Q: What is the target, and where does the binder sit?

A: It is a MarR family transcriptional regulator from Eubacteriales, possibly one domain of it. The site is mostly helical, with hydrophobic patches bordered by polar and charged residues.

Q: Here is the target: MKDVLGAFNQLQKAYRKYCYQAVAPLGIKMSEMLCVLYLYNFPDEDTAHAIAQYSQLSAGMVSKSLESLREAGYICSQKDEQDNRIYHLHLTEKAQELVKRLRVAQSYFISEVAQGISGEEFRQVAEVAERMLENLAEHPQLGEGARSKEE

And the starting design, a 78-residue minibinder: SDIYELVIVIKIILIIALGFYYLKFNKDLSEEEKEDKIIKAFNIAQKLFNSAQKLQKGEGDEKEIRKLVRKAKKTLGI

Backbone model:
């Protein structure tokens, strides 16, 4: 359990490192890169709140990073028409060089992680995971058993 | 509980494996579309990871987890 979550955390760190190295020569900080990367990957979820939830940055750090990006001309904001406490964020044309570098970094990361692993191997892992979930669903009392208290 | 955390871990594994499967096997998508799906699935797995840590501390929200799983399925086309 703990080792799998730790391995996922290390995979996420590697992903962010690949992306950061691609844009650091342009003077972009890690926190700013995470905001741009998020807006690029999820344009439909374009608020500071959404960025904070996905990036694991504090709300204050997100706000500071977005202001820095806005001042540099990489993003712009627009108030929501129904709730003026909400700002929608968009990457500008100036951000296109950042986006291009991030796309290359993402492709390289994907290729490195999948190197030497066949699509059939990934399918088999997914099939095993589905079967494990089915087994647990048939025995829900295992998940709610007498060992539930943790104090 | 430990069993619920195990379920979340298994779902994270499933989401990641399906994302990489889309890279290798889905002939209906461009390489850009495949990469988008993998990255979105990876970010959803990150949110599930955060939820698992909250549950370990007794602060979890099962509704949020079900919403994330639904979003992952939509992203991957399943």
């Amino acid at each position: 359990m703990k080792d799998v979550l730790g391995a996922f955390n290390q995979l996420q760190k590697a992903y962010r490192k690949y992306c950061y190295q691609a844009v650091a020569p342009l003077g972009i900080k890690m926190s700013e890169m995470l905001c741009v990367l998020y807006l690029y990957n999820f344009p439909d979820e374009d608020t500071a709140h959404a960025i904070a939830q996905y990036s694991q940055l504090s709300a204050g750090m997100v706000s500071k990073s977005l202001e820095s990006l806005r001042e540099a001309g990489y993003i712009c904001s627009q108030k929501d028409e129904q709730d003026n406490r909400i700002y929608h964020l968009h990457l500008t044309e100036k951000a296109q060089e950042l986006v291009k570098r991030l796309r290359v970094a993402q492709s390289y990361f994907i290729s490195e992680v999948a190197q030497g692993i066949s699509g059939e191997e990934f399918r088999q892992v997914a099939e095993v995971a589905e079967r494990m979930l089915e087994n647990l669903a048939e025995h829900p009392q295992l998940g709610e058993g007498a060992r539930s208290k943790e104090e | 509980s430990d069993i619920y955390e195990l379920v979340i871990v298994i779902k994270i594994i499933l989401i990641i494996a399906l994302g990489f499967y889309y890279l290798k096997f889905n002939k209906d998508l461009s390489e850009e579309e495949k990469e988008d799906k993998i990255i979105k699935a990876f970010n959803i797995a990150q949110k599930l990871f955060n939820s698992a840590q909250k549950l370990q501390k007794g602060e979890g929200d099962e509704k949020e987890i079900r919403k994330l799983v639904r979003k992952a399925k939509k992203t991957l086309g399943i």

How should I read the results?

A: Every structure and binding change here is a computed prediction, not an observation. Changes are always in the binder, and each trial starts from the running best.

Q: Take E5D/F25T/I39D/N50D. Glu5 touches target Met1, Phe25 meets target Gly119 and Glu120, Ile39 lies against target Tyr15, Asn41, Gln106 and Ile110, and Asn50 hydrogen-bonds to target Gln56. Is this affinity-enhancing, affinity-reducing or affinity-neutral?

A: Strongly affinity-reducing, by prediction, with no reliable placement of the binder. A short, charged aspartate may suit the partly hydrophobic surroundings of position 39 poorly, but no change is isolated.

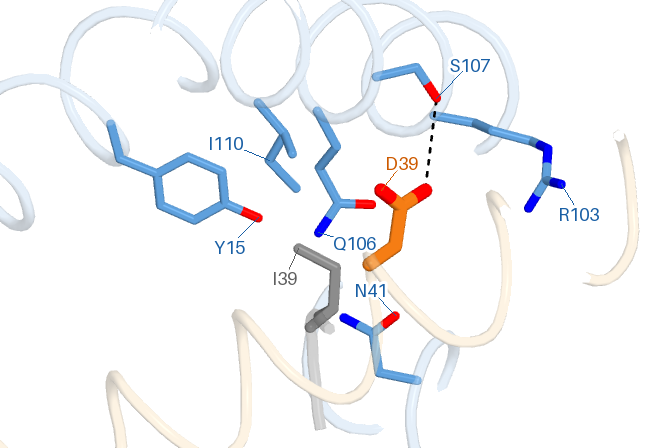
I39D near target Tyr15, Gln106 and Ile110, with the old side chain gray, the new orange and target residues blue. In every panel, a dashed line is a polar contact in that particular model; only those that persist from model to model count as bonds in the text.

Q: Glu35 hydrogen-bonds to target Ser107 and touches Ile110, while Ala45 meets target Phe8. Is E35N/A45L a gain-of-affinity change?

A: No, predicted affinity is about unchanged, so it is not kept. Asn35 preserves both contacts, and Leu45, though larger, only grazes target Phe8.

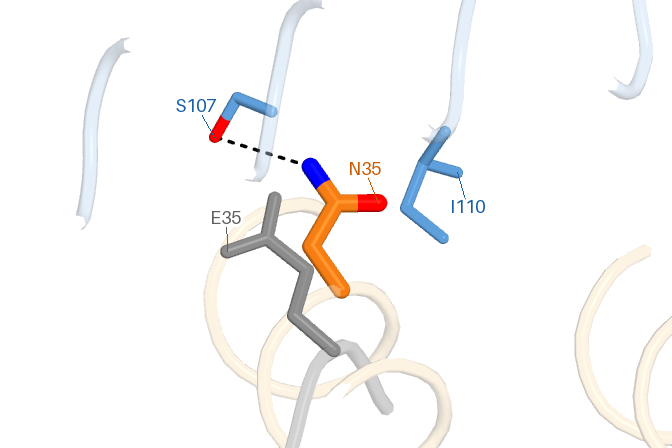
E35N beside target Ser107 and Ile110.

Q: Ile12 rests on target Phe8, and Lys40 on target Phe42. Would swapping the running best for I12L/K40S improve our hit?

A: No, a predicted setback. Leu12 only brushes target Leu5 and Phe8, and Ser40 has no stable contact. Thinner packing at either position could be responsible.

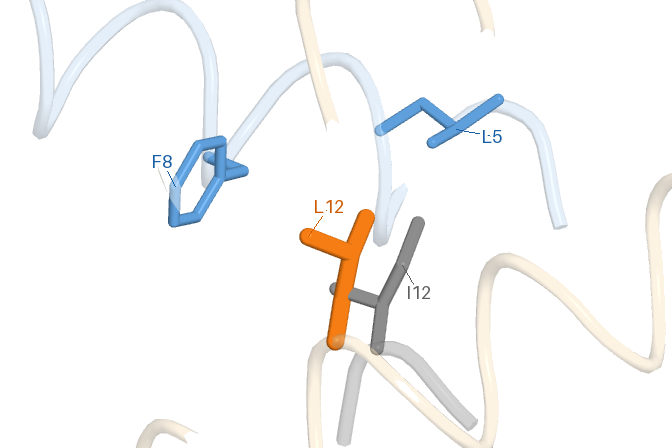
I12L beside target Leu5 and Phe8.

Q: Leu14 covers target Ala126, Ala129 and Glu130, and Lys71 forms a salt bridge with target Glu45. Does L14F/K71R bind less or more avidly than the running best?

A: Less avidly, as modelled. Both new residues keep the same partners, so their contacts don't explain the decline.

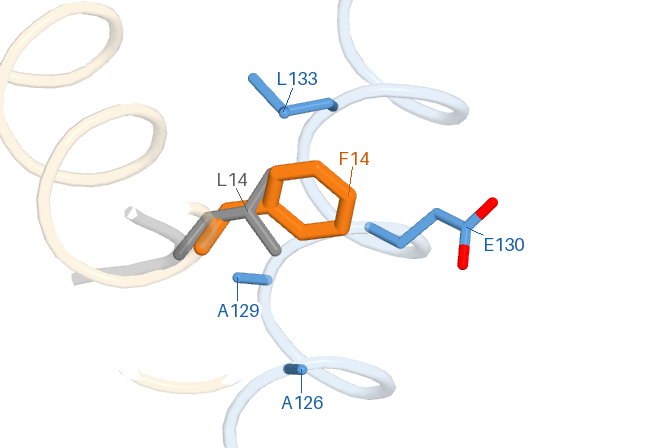
L14F beside target Ala126, Ala129 and Glu130.

Q: Ile38 and Ile39 both touch target Ile110, with Ile39 also reaching target Tyr15, Asn41 and Gln106. How would you categorise I38A/I39R?

A: Roughly affinity-neutral in the prediction, and not kept. Ala38 hardly reaches target Ile110, and Arg39 retains only target Gln106. Binder Phe42 picks up target Ile110 and binder Lys24 hydrogen-bonds to the target's Ala114 backbone, which may compensate.

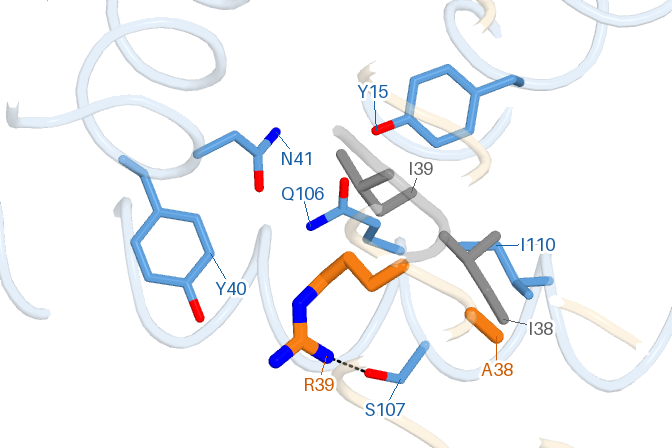
I38A/I39R near target Tyr15, Gln106 and Ile110.

Q: I39A/K40I replaces that same Ile39, plus Lys40, which leans on target Phe42. Does it gain affinity?

A: No, it reduces predicted affinity and leaves the binding arrangement uncertain. Since arginine is tolerated at 39, side-chain length may matter there, though Ile40 could also be responsible.

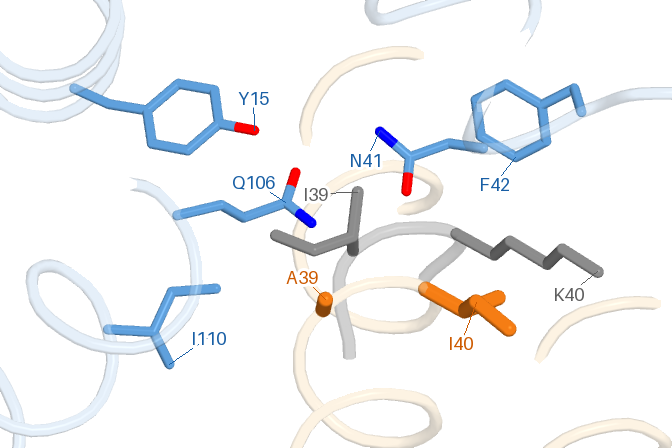
I39A/K40I near target Tyr15, Phe42 and Ile110.

Q: Lys24 touches target Gly119, and Phe49 sits against target Leu5, Phe8 and Asn9. Would moving to K24M/F49L improve our hit?

A: No, a setback is predicted. Without a dependable structure, contacts cannot show which change costs more.

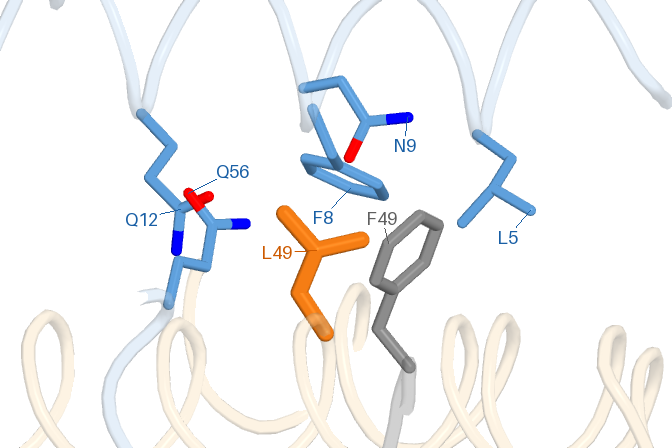
F49L near target Leu5, Phe8 and Asn9.

Q: Ile12 and Ile16 share target Phe8, Leu14 covers target Ala126, Ala129 and Glu130, and Glu35 meets target Ser107 and Ile110. Does I12L/L14F/I16V/E35F bind less or more avidly?

A: Less avidly, by prediction. Leu12 and Val16 only skim the target, Phe14 keeps just target Glu130, and Phe35 touches target Ser107 without a hydrogen bond. Several small losses probably add up.

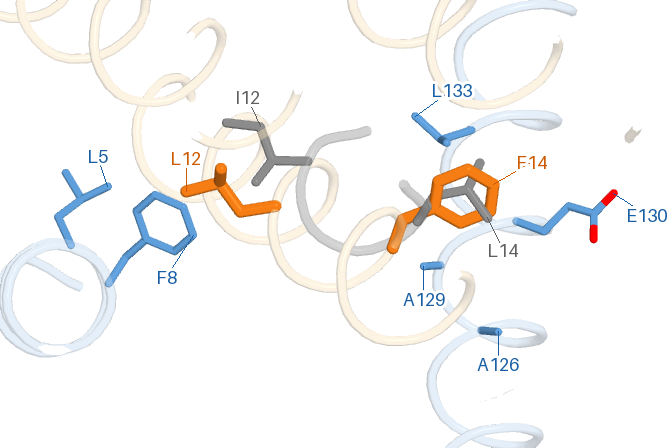
I12L/L14F with target Leu5, Phe8, Ala126 and Glu130.

Q: Leu23 grazes target Ile110, and Glu32 makes a salt bridge with target Arg103. Is L23A/E32S enhancing, reducing or neutral?

A: About neutral for computed affinity, so it is not kept. Ala23 has no lasting contact and Ser32 scarcely reaches target Arg103. The bridge may be dispensable, or offset by new hydrogen bonds from binder Asn43 to target Asn41 and Gln106.

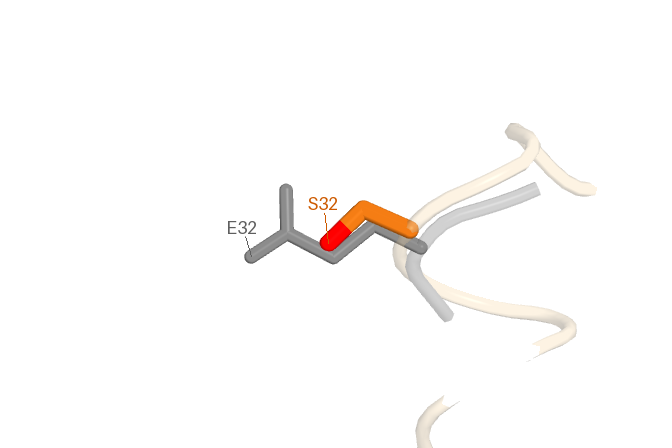
E32S, with the old binder laid onto the new pose and no target residue close enough to draw.

Q: Ala17 nestles against target Val125 and Ala126, and Gln46 against target Phe8 and Gln12. Is A17E/Q46A a gain-of-affinity change?

A: No, predicted affinity falls sharply, and no convincing complex emerges. Glutamate plausibly forces bulk and charge into a tight nonpolar spot, though trimming Gln46 may contribute.

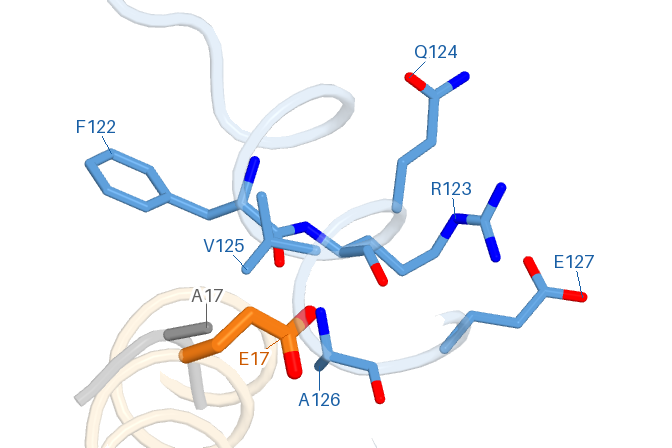
A17E laid onto the earlier design's pose, near target Phe122, Val125 and Ala126.

Q: Ser1 has no regular partner, and Ile16 touches target Phe8. Would S1Q/I16Y improve on the running best?

A: No, a modelled setback. Gln1 brushes target Ala146, and Tyr16 still meets target Phe8. Contacts elsewhere are both gained and lost, leaving no clear cause.

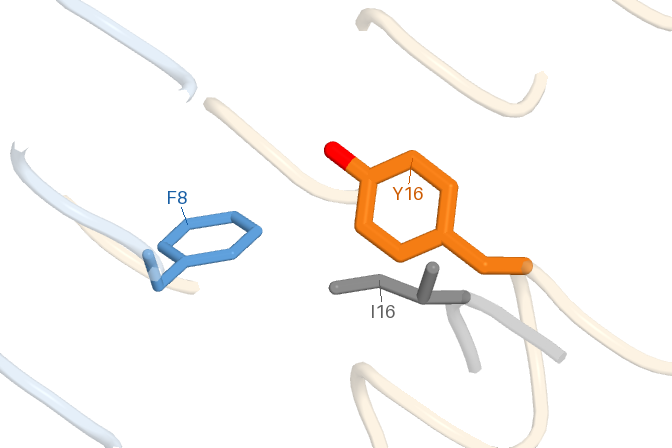
I16Y beside target Phe8.

Q: Glu35 hydrogen-bonds to target Ser107, and binder Phe42 sits among target Phe8, Leu11, Gln12, Tyr15 and Phe109. Does E35D/F42L bind less or more avidly?

A: Far less avidly, in the prediction, with no trustworthy pose. Leucine probably cannot fill the ring's space. Asparagine is tolerated at 35, which points toward F42L without proving it.

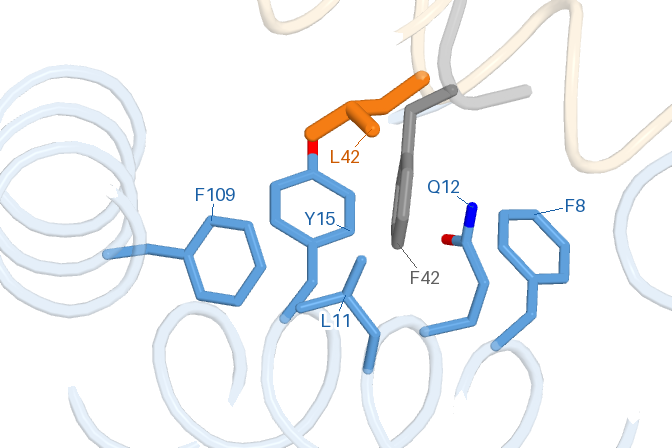
F42L among target Phe8, Leu11, Tyr15 and Phe109.

Q: Tyr4 has no stable target contact, while Leu14 lies across target Ala126, Ala129 and Glu130. How would you categorise Y4K/L14W?

A: Affinity-enhancing, by prediction, and it becomes the running best. Lys4 likewise lacks a partner, while Trp14 keeps all three and hydrogen-bonds to target Glu130. Its ring NH, which phenylalanine lacks, may explain the contrast with the L14F variants, although Y4K could contribute.

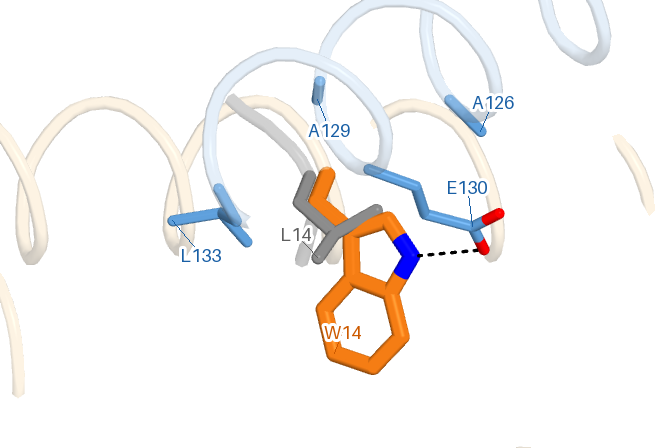
L14W beside target Ala126, Ala129 and Glu130.

Q: Glu32 pairs with target Arg103, and Asn50 now hydrogen-bonds to target Gln56 and the target's Gln53 backbone. Does E32T/N50D gain affinity?

A: No, computed affinity drops greatly. Thr32 trades the salt bridge for a backbone hydrogen bond, and Asp50 keeps only the bond to target Gln56. Binder Ile39 and Phe42 also lose packing. As serine is tolerated at 32, losing asparagine's hydrogen-bond donor is the likelier cause.

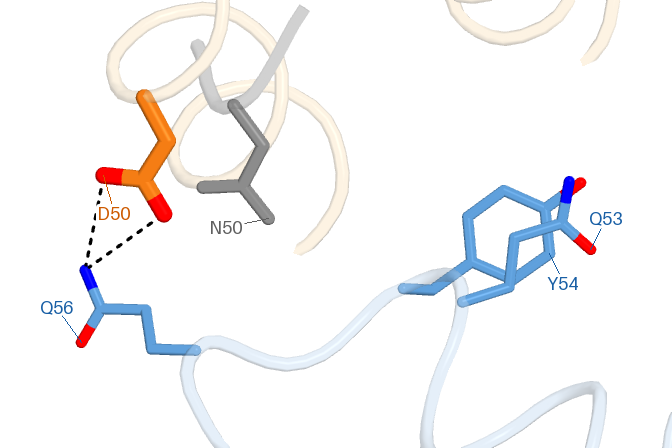
N50D near target Gln53, Tyr54 and Gln56.

Q: Ile3 touches target Gly143, Ile38 meets target Ile110, Gln46 contacts target Phe8 and hydrogen-bonds to Gln12, and Phe49 covers target Leu5, Phe8 and Asn9. Would I3Y/I38M/Q46F/F49L improve our hit?

A: Yes, a predicted improvement, and all four are carried forward. Tyr3 spans target Leu142 and Gly143, while Met38 only grazes target Ile110. Phe46 lies against target Leu11, Gln12 and Tyr15, and Leu49 adds target Gln12 to its predecessor's partners. Broader aromatic packing may help, but no single change earns the credit. F49L also appears in an earlier setback, so its companions seem to matter.

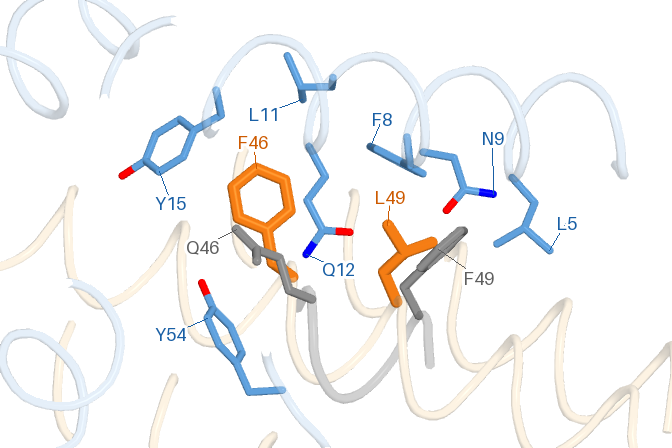
Q46F/F49L among target Leu5, Phe8, Leu11, Gln12 and Tyr15.

Q: Phe20 sits among target Ile110, Ala114 and Phe122, and Ser51 has no consistent partner. Does F20Y/S51Q bind less or more avidly?

A: More avidly, as modelled, making it the running best. Tyr20 keeps that packing and hydrogen-bonds to the target's Ile110 backbone, while Gln51 stays unengaged. The hydroxyl probably helps by adding a polar anchor without giving up the ring, though it is not tested alone.

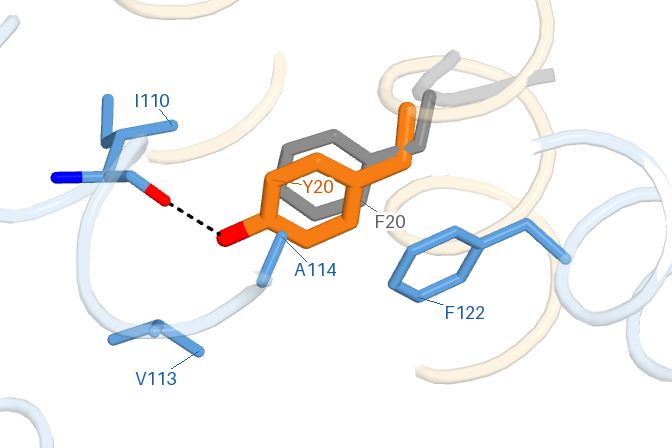
F20Y among target Ile110, Ala114 and Phe122.

Q: Ile12 touches target Phe8, Tyr21 meets target Phe122 and Arg123, Phe25 rests on target Gly119, and Phe46 on target Leu11, Gln12 and Tyr15. Which category fits I12L/Y21K/F25W/F46Y?

A: Strongly affinity-reducing, by prediction. The binder has no well-defined placement, so the cause is unresolved, although every variant containing I12L fares worse.

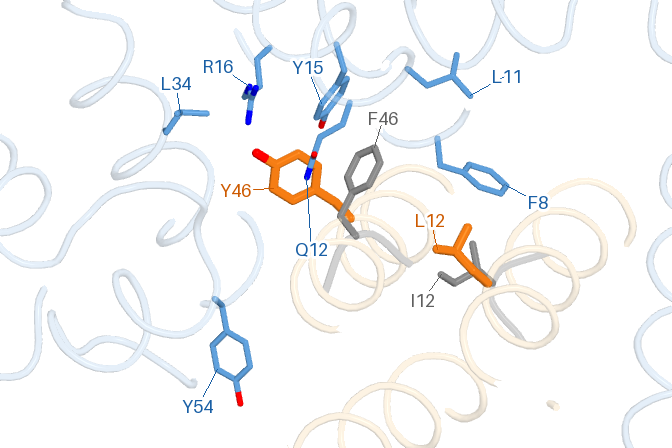
I12L/F46Y near target Phe8, Leu11, Gln12 and Tyr15.

Q: Tyr20 hydrogen-bonds to target Ile110 and touches Ala114 and Phe122, while Ala52 skims target Leu5. Is Y20Q/A52F a gain-of-affinity change?

A: No, predicted affinity is much lower. Phe52 settles against target Leu5, but Gln20 keeps only target Phe122. Losing both the ring's packing and the hydrogen bond probably outweighs the added contact.

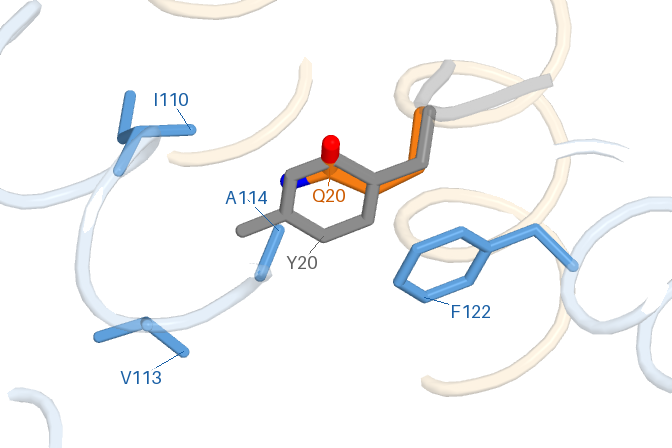
Y20Q near target Ile110, Ala114 and Phe122.

Q: Which design is best overall?

A: The one carrying I3Y/Y4K/L14W/F20Y/I38M/Q46F/F49L/S51Q, predicted to bind far better than the start: SDYKELVIVIKIIWIIALGYYYLKFNKDLSEEEKEDKMIKAFNIAFKLLNQAQKLQKGEGDEKEIRKLVRKAKKTLGI

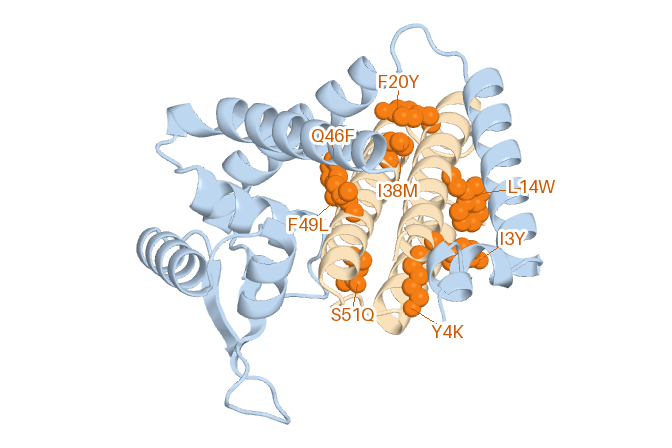
The final complex, with the target pale blue, the binder pale orange and side chains that differ from the start as orange spheres.

Q: What does this target want from a binder?

A: The predictions favor two helices presenting hydrophobic side chains with polar groups around them, though grouped changes make each preference an inference.

On the first helix, they favor Tyr3 by target Leu142, Ile12 on target Phe8, and a small Ala17 against target Val125 and Ala126. Tryptophan suits position 14, covering target Ala126, Ala129, Glu130 and Leu133, although its hydrogen bond is absent from the final model. Tyrosine suits 20, combining packing with a bond to the target's Ile110 backbone.

On the second, they favor binder Phe42 and Phe46 around target Tyr15, a long side chain at 39 near target Gln106, and Asn50 bonding to target Gln56 and nearby backbone. At the edges, binder Glu35 and Asp36 pair with target Arg103, while binder Lys47 and the third helix's Lys71 pair with target Glu45.

The predictions disfavor variants with acidic residues at 17, 39 or 50, leucine at 12, phenylalanine at 14, or no aromatic ring at 20 or 42.